Q: The target is nucleoredoxin-like protein 2 from Limulus polyphemus: MELIKETKLIKRDKSEVEAKEFLRNKDLVGFFFGNRSCPWCLGFTSYLDDIYLKLQKQGASFEVVLISSDDKEEAMFGYMDQMEIGWPAIPFNSDVRQKLIQLYDVQAIPALIVVKKDGTVVTKDGVEELEEKEVEAFSEWSR

The starting design is a 63-residue minibinder: GLSHRQKKNIIRPLYDIYREAAALKRLGKKVKKDSELSRALNDRGDRIIDKVYEGIKAVEAYQ

Backbone model:
Amino acid sequence: MELIKETKLIKRDKSEVEAKEFLRNKDLVGFFFGNRSCPWCLGFTSYLDDIYLKLQKQGASFEVVLISSDDKEEAMFGYMDQMEIGWPAIPFNSDVRQKLIQLYDVQAIPALIVVKKDGTVVTKDGVEELEEKEVEAFSEWSR
Amino acid sequence: GLSHRQKKNIIRPLYDIYREAAALKRLGKKVKKDSELSRALNDRGDRIIDKVYEGIKAVEAYQ
Repeated sequence: MELIKETKLIKRDKSEVEAKEFLRNKDLVGFFFGNRSCPWCLGFTSYLDDIYLKLQKQGASFEVVLISSDDKEEAMFGYMDQMEIGWPAIPFNSDVRQKLIQLYDVQAIPALIVVKKDGTVVTKDGVEELEEKEVEAFSEWSR
Repeated sequence: GLSHRQKKNIIRPLYDIYREAAALKRLGKKVKKDSELSRALNDRGDRIIDKVYEGIKAVEAYQ
């Protein structure tokens, strides 16, 4: 959490929001690692967004941030636009992207790392847990 | 060509098929270990998953 606290986040419409404000009073944050050229990322992103919207409708204290591994900024925005992502990304040129990959030892994509607001890692297996449990994964993460 | 929304609407059911295949493989592991049935469930699940992957990739590449 401290790594992103002072950074900006960028939405698919290229508007910016301060990470501190976006994550204010949120109990859980999902760091989603993916890119446009990964077929499983495309499938999972659609699924994750549906779960996210269900959780938001239920008033869940959960936000998602994209960490793109696309090789061009245009590809990152193309990914966000194609998938109609409603959650922001770490800016393409930010060193926070590489720092988060390193911090969580992300070896493969798609990956979803769920953390509490204090930075405590709840799970590094968020993709598999959502695939198996759908919205019930959030109940388990919230314990 | 296919719009972004049309591609998304095709990819999502393919991903749901993948999820069901993966669930069947997990159930197969709960059946008698190393049985012919357990191996058959795993193998068929893998073949479905491979077909799903190729389908998603084909949709992504479609212009």

How does it sit on the target?

A: All structures and binding changes here are computed predictions, not observations. On binder helix 1, Y15 lies against target W40, G43, F44 and Y47, and I11 against target L42. Around them, binder K8, R12, R19 and R26 form salt bridges with target E84, D50, E134 and E132, respectively. From helix 2, binder I49, V52, Y53, I56, K57 and E60 cover a hydrophobic patch formed by target P39, W40 and L42.

Q: Binder R12 touches target S46 and Y47 as well as D50, and binder E60 rests on target L42. Does the design with R12H and E60K outperform the starting one at binding?

A: No, it is predicted to underperform badly. No reliable bound arrangement emerges, so there are no new contacts to interpret, and neither change can be blamed alone.

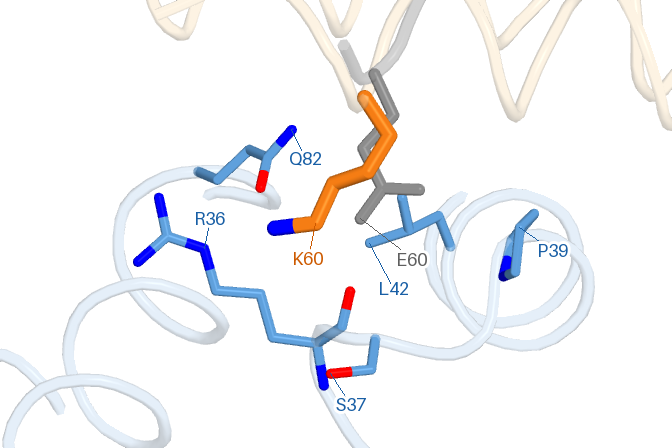
E60K near target P39, L42 and Q82, with the old side chain gray, the new one orange and target residues blue. Dashes in these pictures mark polar contacts in a single prediction; the text follows the consensus of the predictions, so the two can differ.

Q: Binder Y15 spans target W40, G43, F44 and Y47 and hydrogen-bonds to target E131, while binder E60 meets target L42. What is your best estimate of whether Y15V with E60D strengthens, weakens or preserves binding?

A: It weakens it greatly, by this estimate, and the binder's placement is uncertain. Valine probably cannot fill the space of the tyrosine ring, though the shorter acid at 60 may contribute.

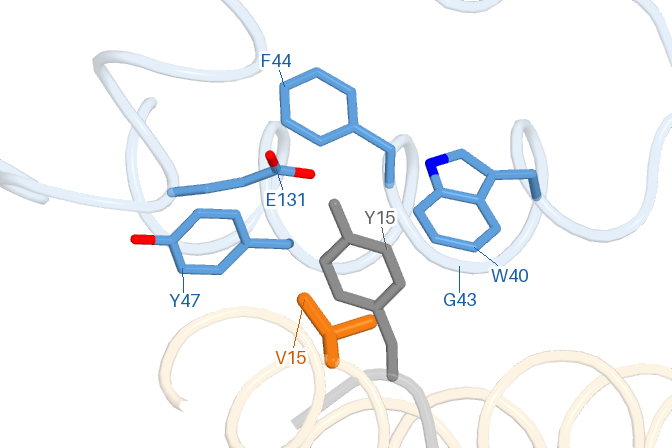
Y15V among target W40, G43, F44, Y47 and E131.

Q: On helix 2, I49 touches target W40, and I56 touches target P39 and W40. If the binder carried I49L and I56Q, would binding get stronger?

A: No, it is expected to weaken sharply, with no dependable pose. A polar amide may suit the proline and tryptophan rings poorly, but its effect is not separated from the reshaping at 49.

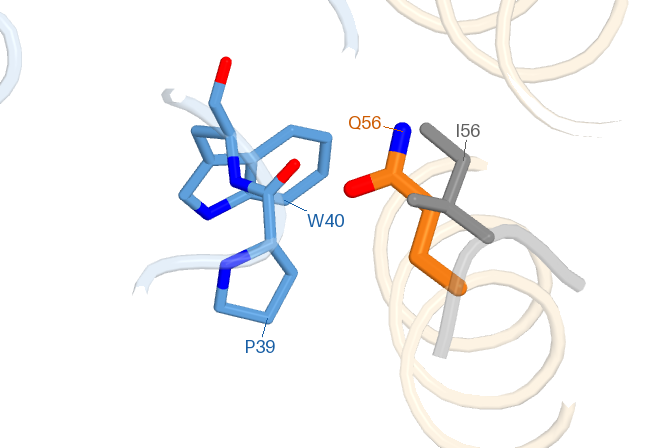
I56Q beside target P39 and W40.

Q: Binder R19 lies on target Y47, hydrogen-bonds to it and to the target E131 backbone, and pairs with target E134. Does R19W outperform the running best?

A: No, its predicted binding is far weaker, and its position is unresolved. Tryptophan lacks arginine's charge and flexible reach, which plausibly matters in this design.

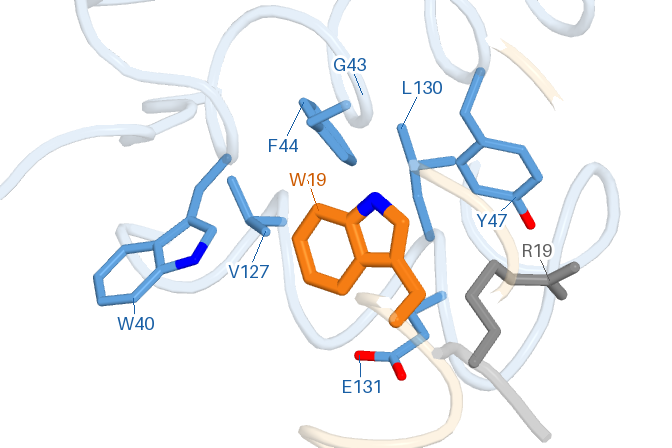
R19W near target F44, Y47, L130 and E131.

Q: Binder R12 meets target S46, Y47 and D50, and K57 on binder helix 2 leans on target P39. Would you estimate that R12Y with K57R strengthens, weakens or preserves binding?

A: It weakens it greatly, by this estimate. Both new side chains have bulkier ends, but without a trustworthy pose the contacts cannot explain the loss.

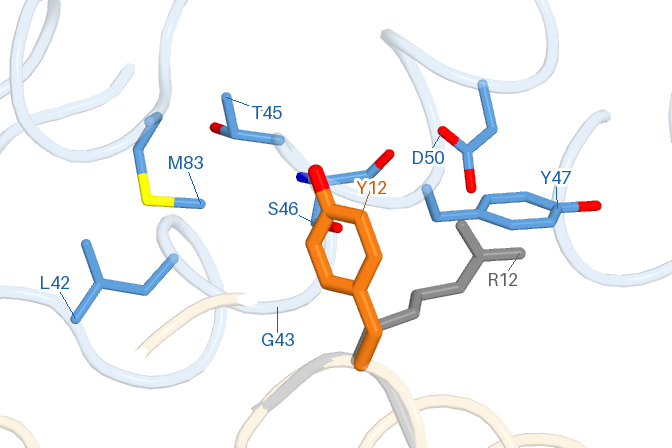
R12Y, laid onto the earlier design's pose, near target S46, Y47 and D50.

Q: On helix 1, H4 touches target Q82, while Y18 lies against target W40 and hydrogen-bonds to target E131. If the binder carried H4Y and Y18V, would it bind more strongly?

A: No, modelled binding falls steeply, and no clear pose remains. Valine may be too short to reach either partner, although the larger ring at 4 could also be responsible.

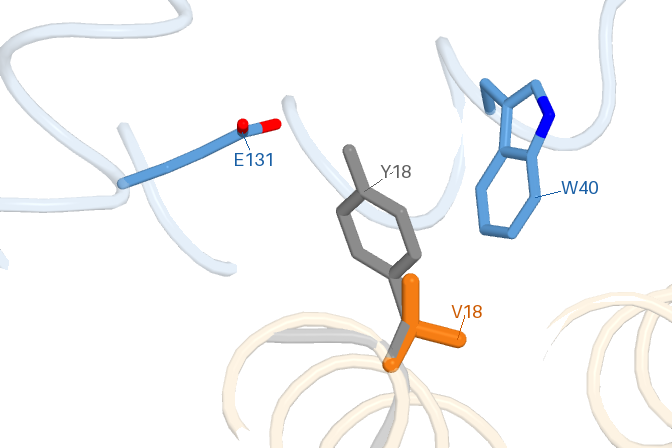
Y18V, laid onto the earlier design's pose, beside target W40 and E131.

Q: Binder R19 links target Y47, E131 and E134. Does R19Q outperform the running best?

A: No, it is predicted to underperform, and its contacts are uncertain. Glutamine can hydrogen-bond, but being shorter and neutral, it probably cannot reproduce arginine's links to this acidic patch.

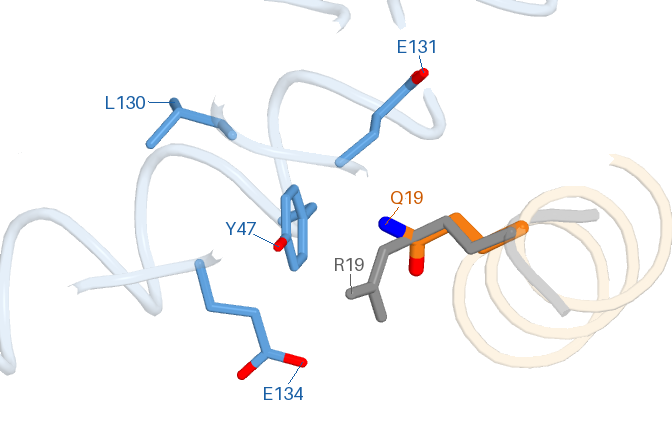
R19Q near target Y47, E131 and E134.

Q: Binder R12 and Y15 both touch target Y47, and reach target D50 and E131, respectively. Do you expect R12N with Y15N to strengthen, weaken or preserve binding?

A: The estimate is weaker binding, without a settled pose. Losing the broad ring at 15 is a plausible cause, though the pair does not isolate it.

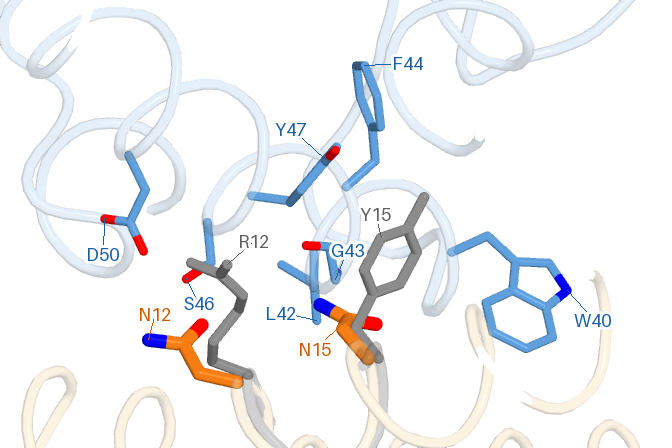
Y15N and R12N, laid onto the earlier design's pose, near target W40, F44, Y47 and D50.

Q: Binder Y18 touches target W40 and hydrogen-bonds to target E131. If the binder carried Y18K, would binding get stronger?

A: Yes, it is predicted to get stronger, and Y18K is carried forward in the running best. Lysine still lies against target W40 and now forms a salt bridge with target E131. Its carbon chain probably supplies the packing, while its charged tip suits the carboxylate better than a hydroxyl does.

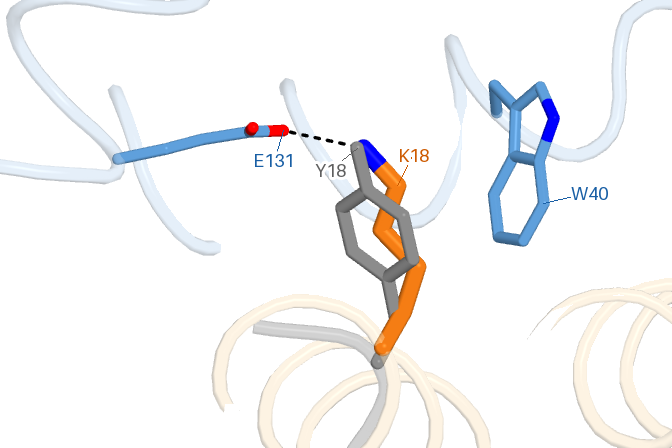
Y18K beside target W40 and E131.

Q: K7 on binder helix 1 only grazes target Q82, and Y53 on helix 2 covers target P39 and W40. What is your estimate for K7M with Y53G: stronger, weaker or preserved binding?

A: Weaker, by this estimate. Binder M7 gains contact with target L42 and Q82, but G53 hardly reaches target W40, and binder K8 switches its salt bridge from target E84 to D50. Removing the ring and putting flexible glycine in a helix may outweigh what methionine adds.

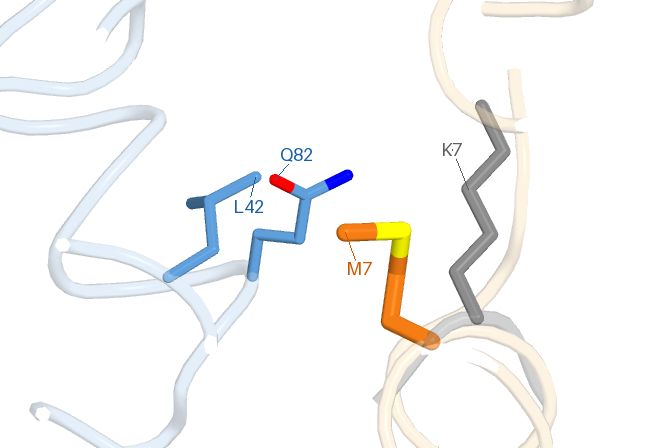
K7M beside target L42 and Q82.

Q: Binder R19 lies against target Y47 and E131, hydrogen-bonds to both and pairs with target E134. Does R19F outperform the running best?

A: No, it underperforms by a wide margin in the prediction. Phenylalanine still touches target Y47 and E131 but loses the hydrogen bonds and salt bridge, suggesting that packing alone is insufficient here.

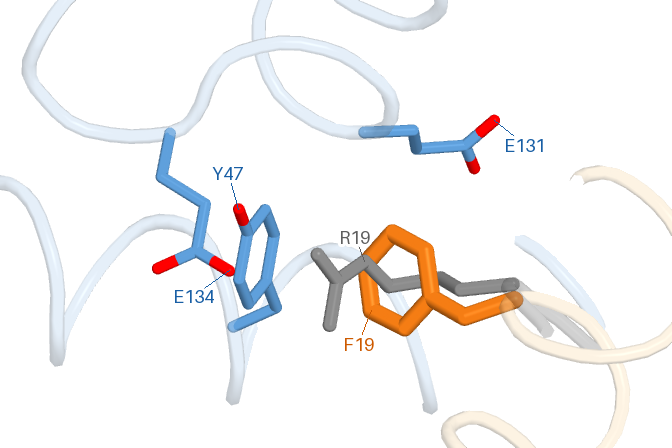
R19F near target Y47, E131 and E134.

Q: With binder R19 in that same network and binder E60 on target L42, would R19W plus E60A strengthen, weaken or preserve binding?

A: It roughly preserves it, by this estimate, so the running best stays. Binder W19 touches and hydrogen-bonds to target E131, A60 only brushes target L42 and Q82, and binder K8 and K18 lose their salt bridges to target E84 and E131. Binder K8 pairs with target D49 instead. Tryptophan's hydrogen bond may compensate in part, but R19W fares badly in the starting design, so its effect seems to depend on position 18, position 60 or both.

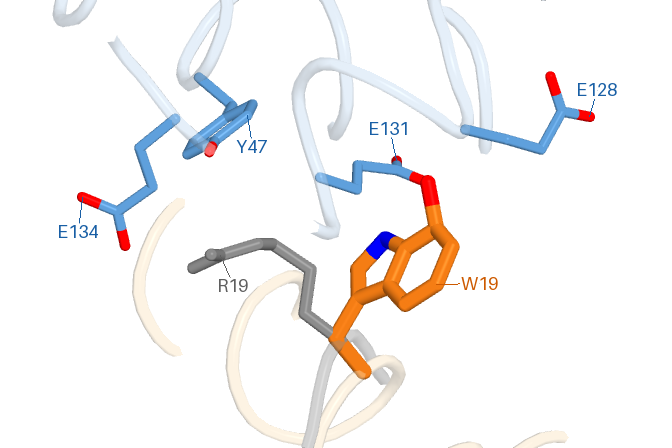
R19W near target Y47, E128, E131 and E134.

Q: Binder R12 contacts target S46 and Y47 and pairs with target D50. If the binder carried R12S, would binding get stronger?

A: No, computed binding stays about the same, and the change is not kept. Serine hydrogen-bonds to target S46 and gives up the rest. The salt bridge thus appears dispensable, and the earlier losses involving position 12 may reflect those particular replacements or their companion changes.

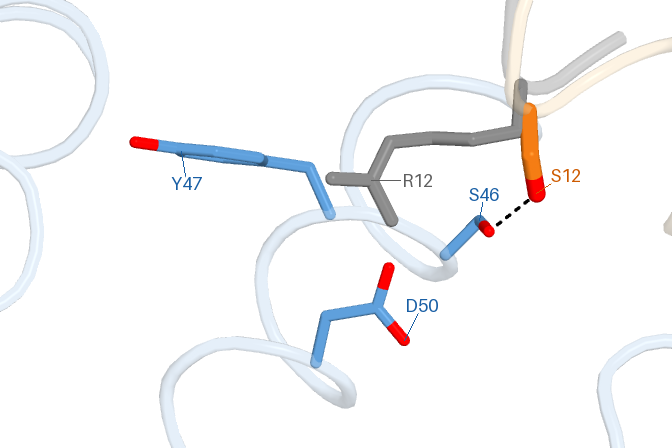
R12S beside target S46, Y47 and D50.

Q: Binder Y15 sits against target W40, G43, F44, Y47 and E131, while its neighbour D16 has no lasting target contact. Does Y15K with D16S outperform the running best?

A: No, it is predicted to underperform severely, with no reliable placement. Lysine replaces tyrosine well at 18, but position 15 probably needs the ring's breadth. An effect of D16S cannot be excluded.

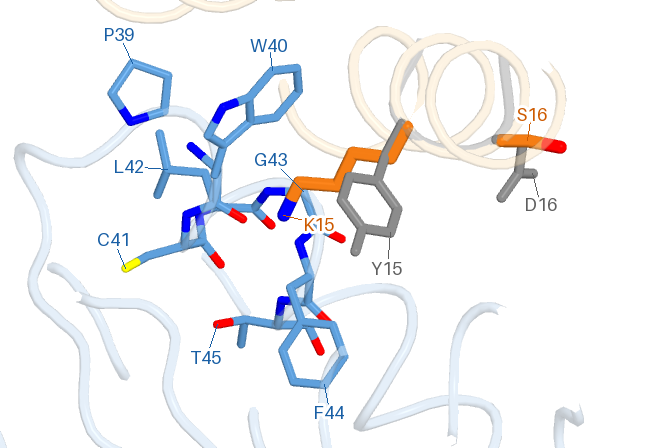
Y15K and D16S, laid onto the earlier design's pose, near target W40, G43 and F44.

Q: Binder K7 skims target Q82, and binder D16 has no steady partner. Would you estimate that K7R with D16L strengthens, weakens or preserves binding?

A: It weakens it, by this estimate. Yet binder R7 now rests on target Q82, L16 on target Y47, and further contacts appear elsewhere. The contacts do not explain this loss.

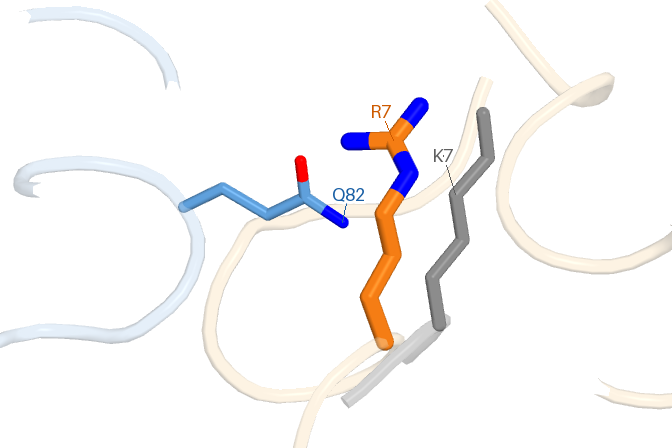
K7R beside target Q82.

Q: Binder K18 and I49 both touch target W40, and the lysine pairs with target E131. If the binder carried K18Q and I49F, would it bind more strongly?

A: No, it is expected to bind far more weakly. Binder Q18 loses the salt bridge and scarcely meets target W40. Binder F49 touches that tryptophan, but V52 and I56 no longer do. The larger ring may displace its neighbours, though either change could drive the loss.

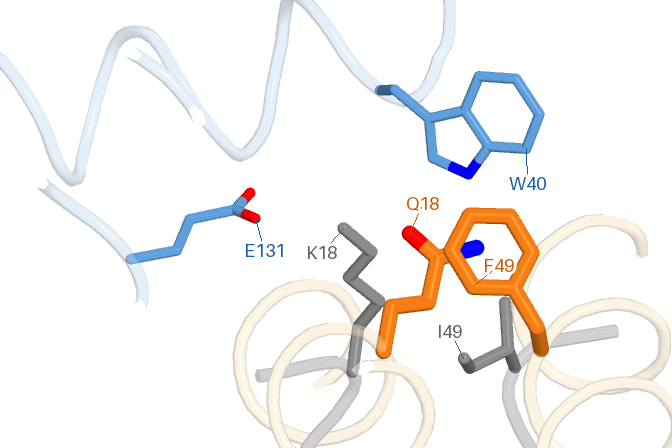
K18Q and I49F near target W40 and E131.

Q: Binder Y15 and K18 each contact target W40 and E131. Does Y15E with K18M outperform the running best?

A: No, predicted binding is much weaker, and the pose is undetermined. Together the changes remove a ring and a positive charge and add an acid, which target E131 would probably repel.

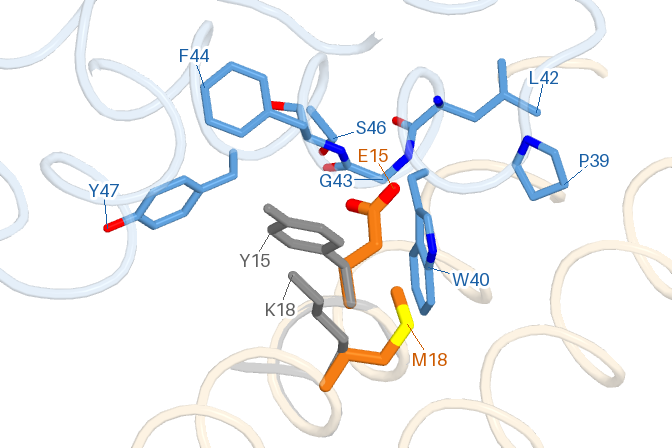
Y15E and K18M, laid onto the earlier design's pose, near target W40, G43, F44 and Y47.

Q: Binder H4 touches target Q82, and K33, in a binder loop, has no steady target contact. What is your estimate of whether H4N with K33P strengthens, weakens or preserves binding?

A: It strengthens it, by this estimate, and both changes join Y18K in the running best. Binder N4 still touches target Q82 and P33 gains no partner, so the contacts offer no explanation. Proline might stiffen the loop, but neither change can take the credit alone.

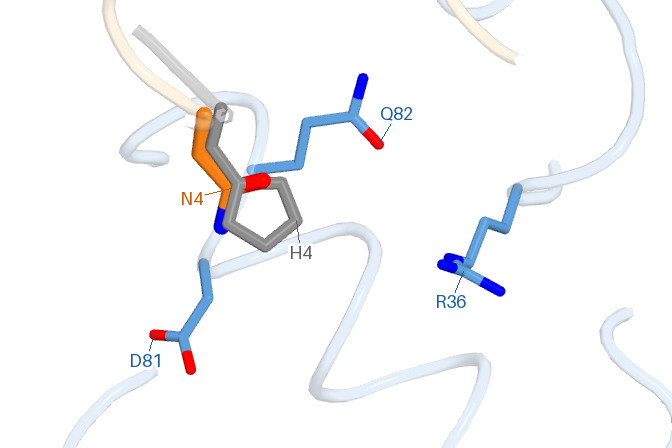
H4N near target R36, D81 and Q82.

Q: On binder helix 2, G55 has no lasting target contact, while E60 touches target L42 and now hydrogen-bonds to target Q82. If the binder carried G55A and E60M, would binding get stronger?

A: Yes, it is predicted to get stronger, and both changes are kept. Binder M60 gives up the hydrogen bond but spreads across target S37, P39 and L42, while binder A55 stays off the interface. Elsewhere, binder R5 gains a hydrogen bond to the target D81 backbone, although it also nears the like-charged target R12. Methionine probably suits the hydrophobic patch better than an acid, and alanine may steady the helix, but their shares are unknown.

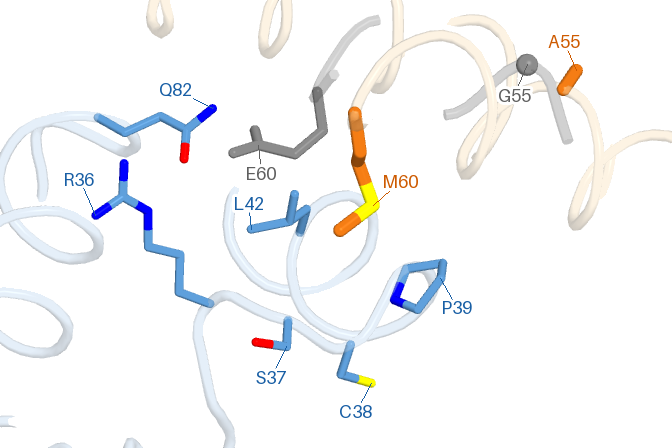
E60M and G55A with target S37, P39, L42 and Q82.

Q: Which design is best overall?

A: The one carrying H4N, Y18K, K33P, G55A and E60M, which has a confidently modelled interface and is predicted to bind far better than the start: GLSNRQKKNIIRPLYDIKREAAALKRLGKKVKPDSELSRALNDRGDRIIDKVYEAIKAVMAYQ

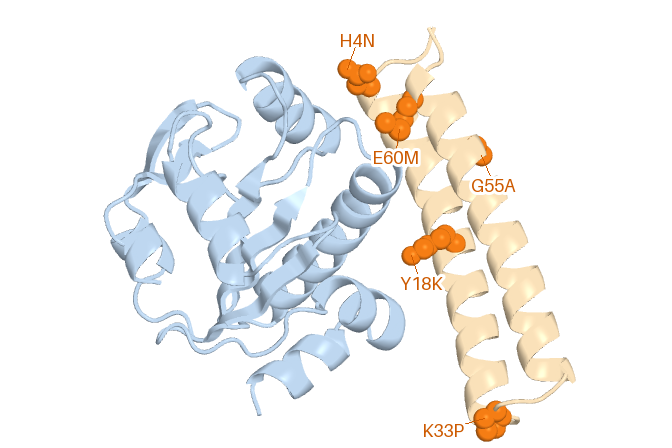
The whole final complex, with the target pale blue, the binder pale orange and side chains that differ from the start as orange spheres.

Q: What does this target want from a binder?

A: The predictions favor hydrophobic cover over target P39, W40 and L42, supplied by binder I11, I49, V52, Y53, I56 and M60. They also favor keeping tyrosine at binder 15, across target G43, F44 and Y47. Every design replacing it does worse, though each carries a second change.

Beside that core, they favor long, positive side chains at binder 18 and 19, facing target E131 and E134. Lysine at 18 is the only gain traced to a single change. Arginine is the safest choice at 19, with tryptophan tolerated in just one setting, whereas binder 12 accepts serine.

They disfavor a purely nonpolar ring at binder 19 and, on the weaker evidence of paired changes, extra bulk at 49, glycine at 53 and a polar side chain at 56. Added contacts at the edge do not by themselves promise better predicted binding.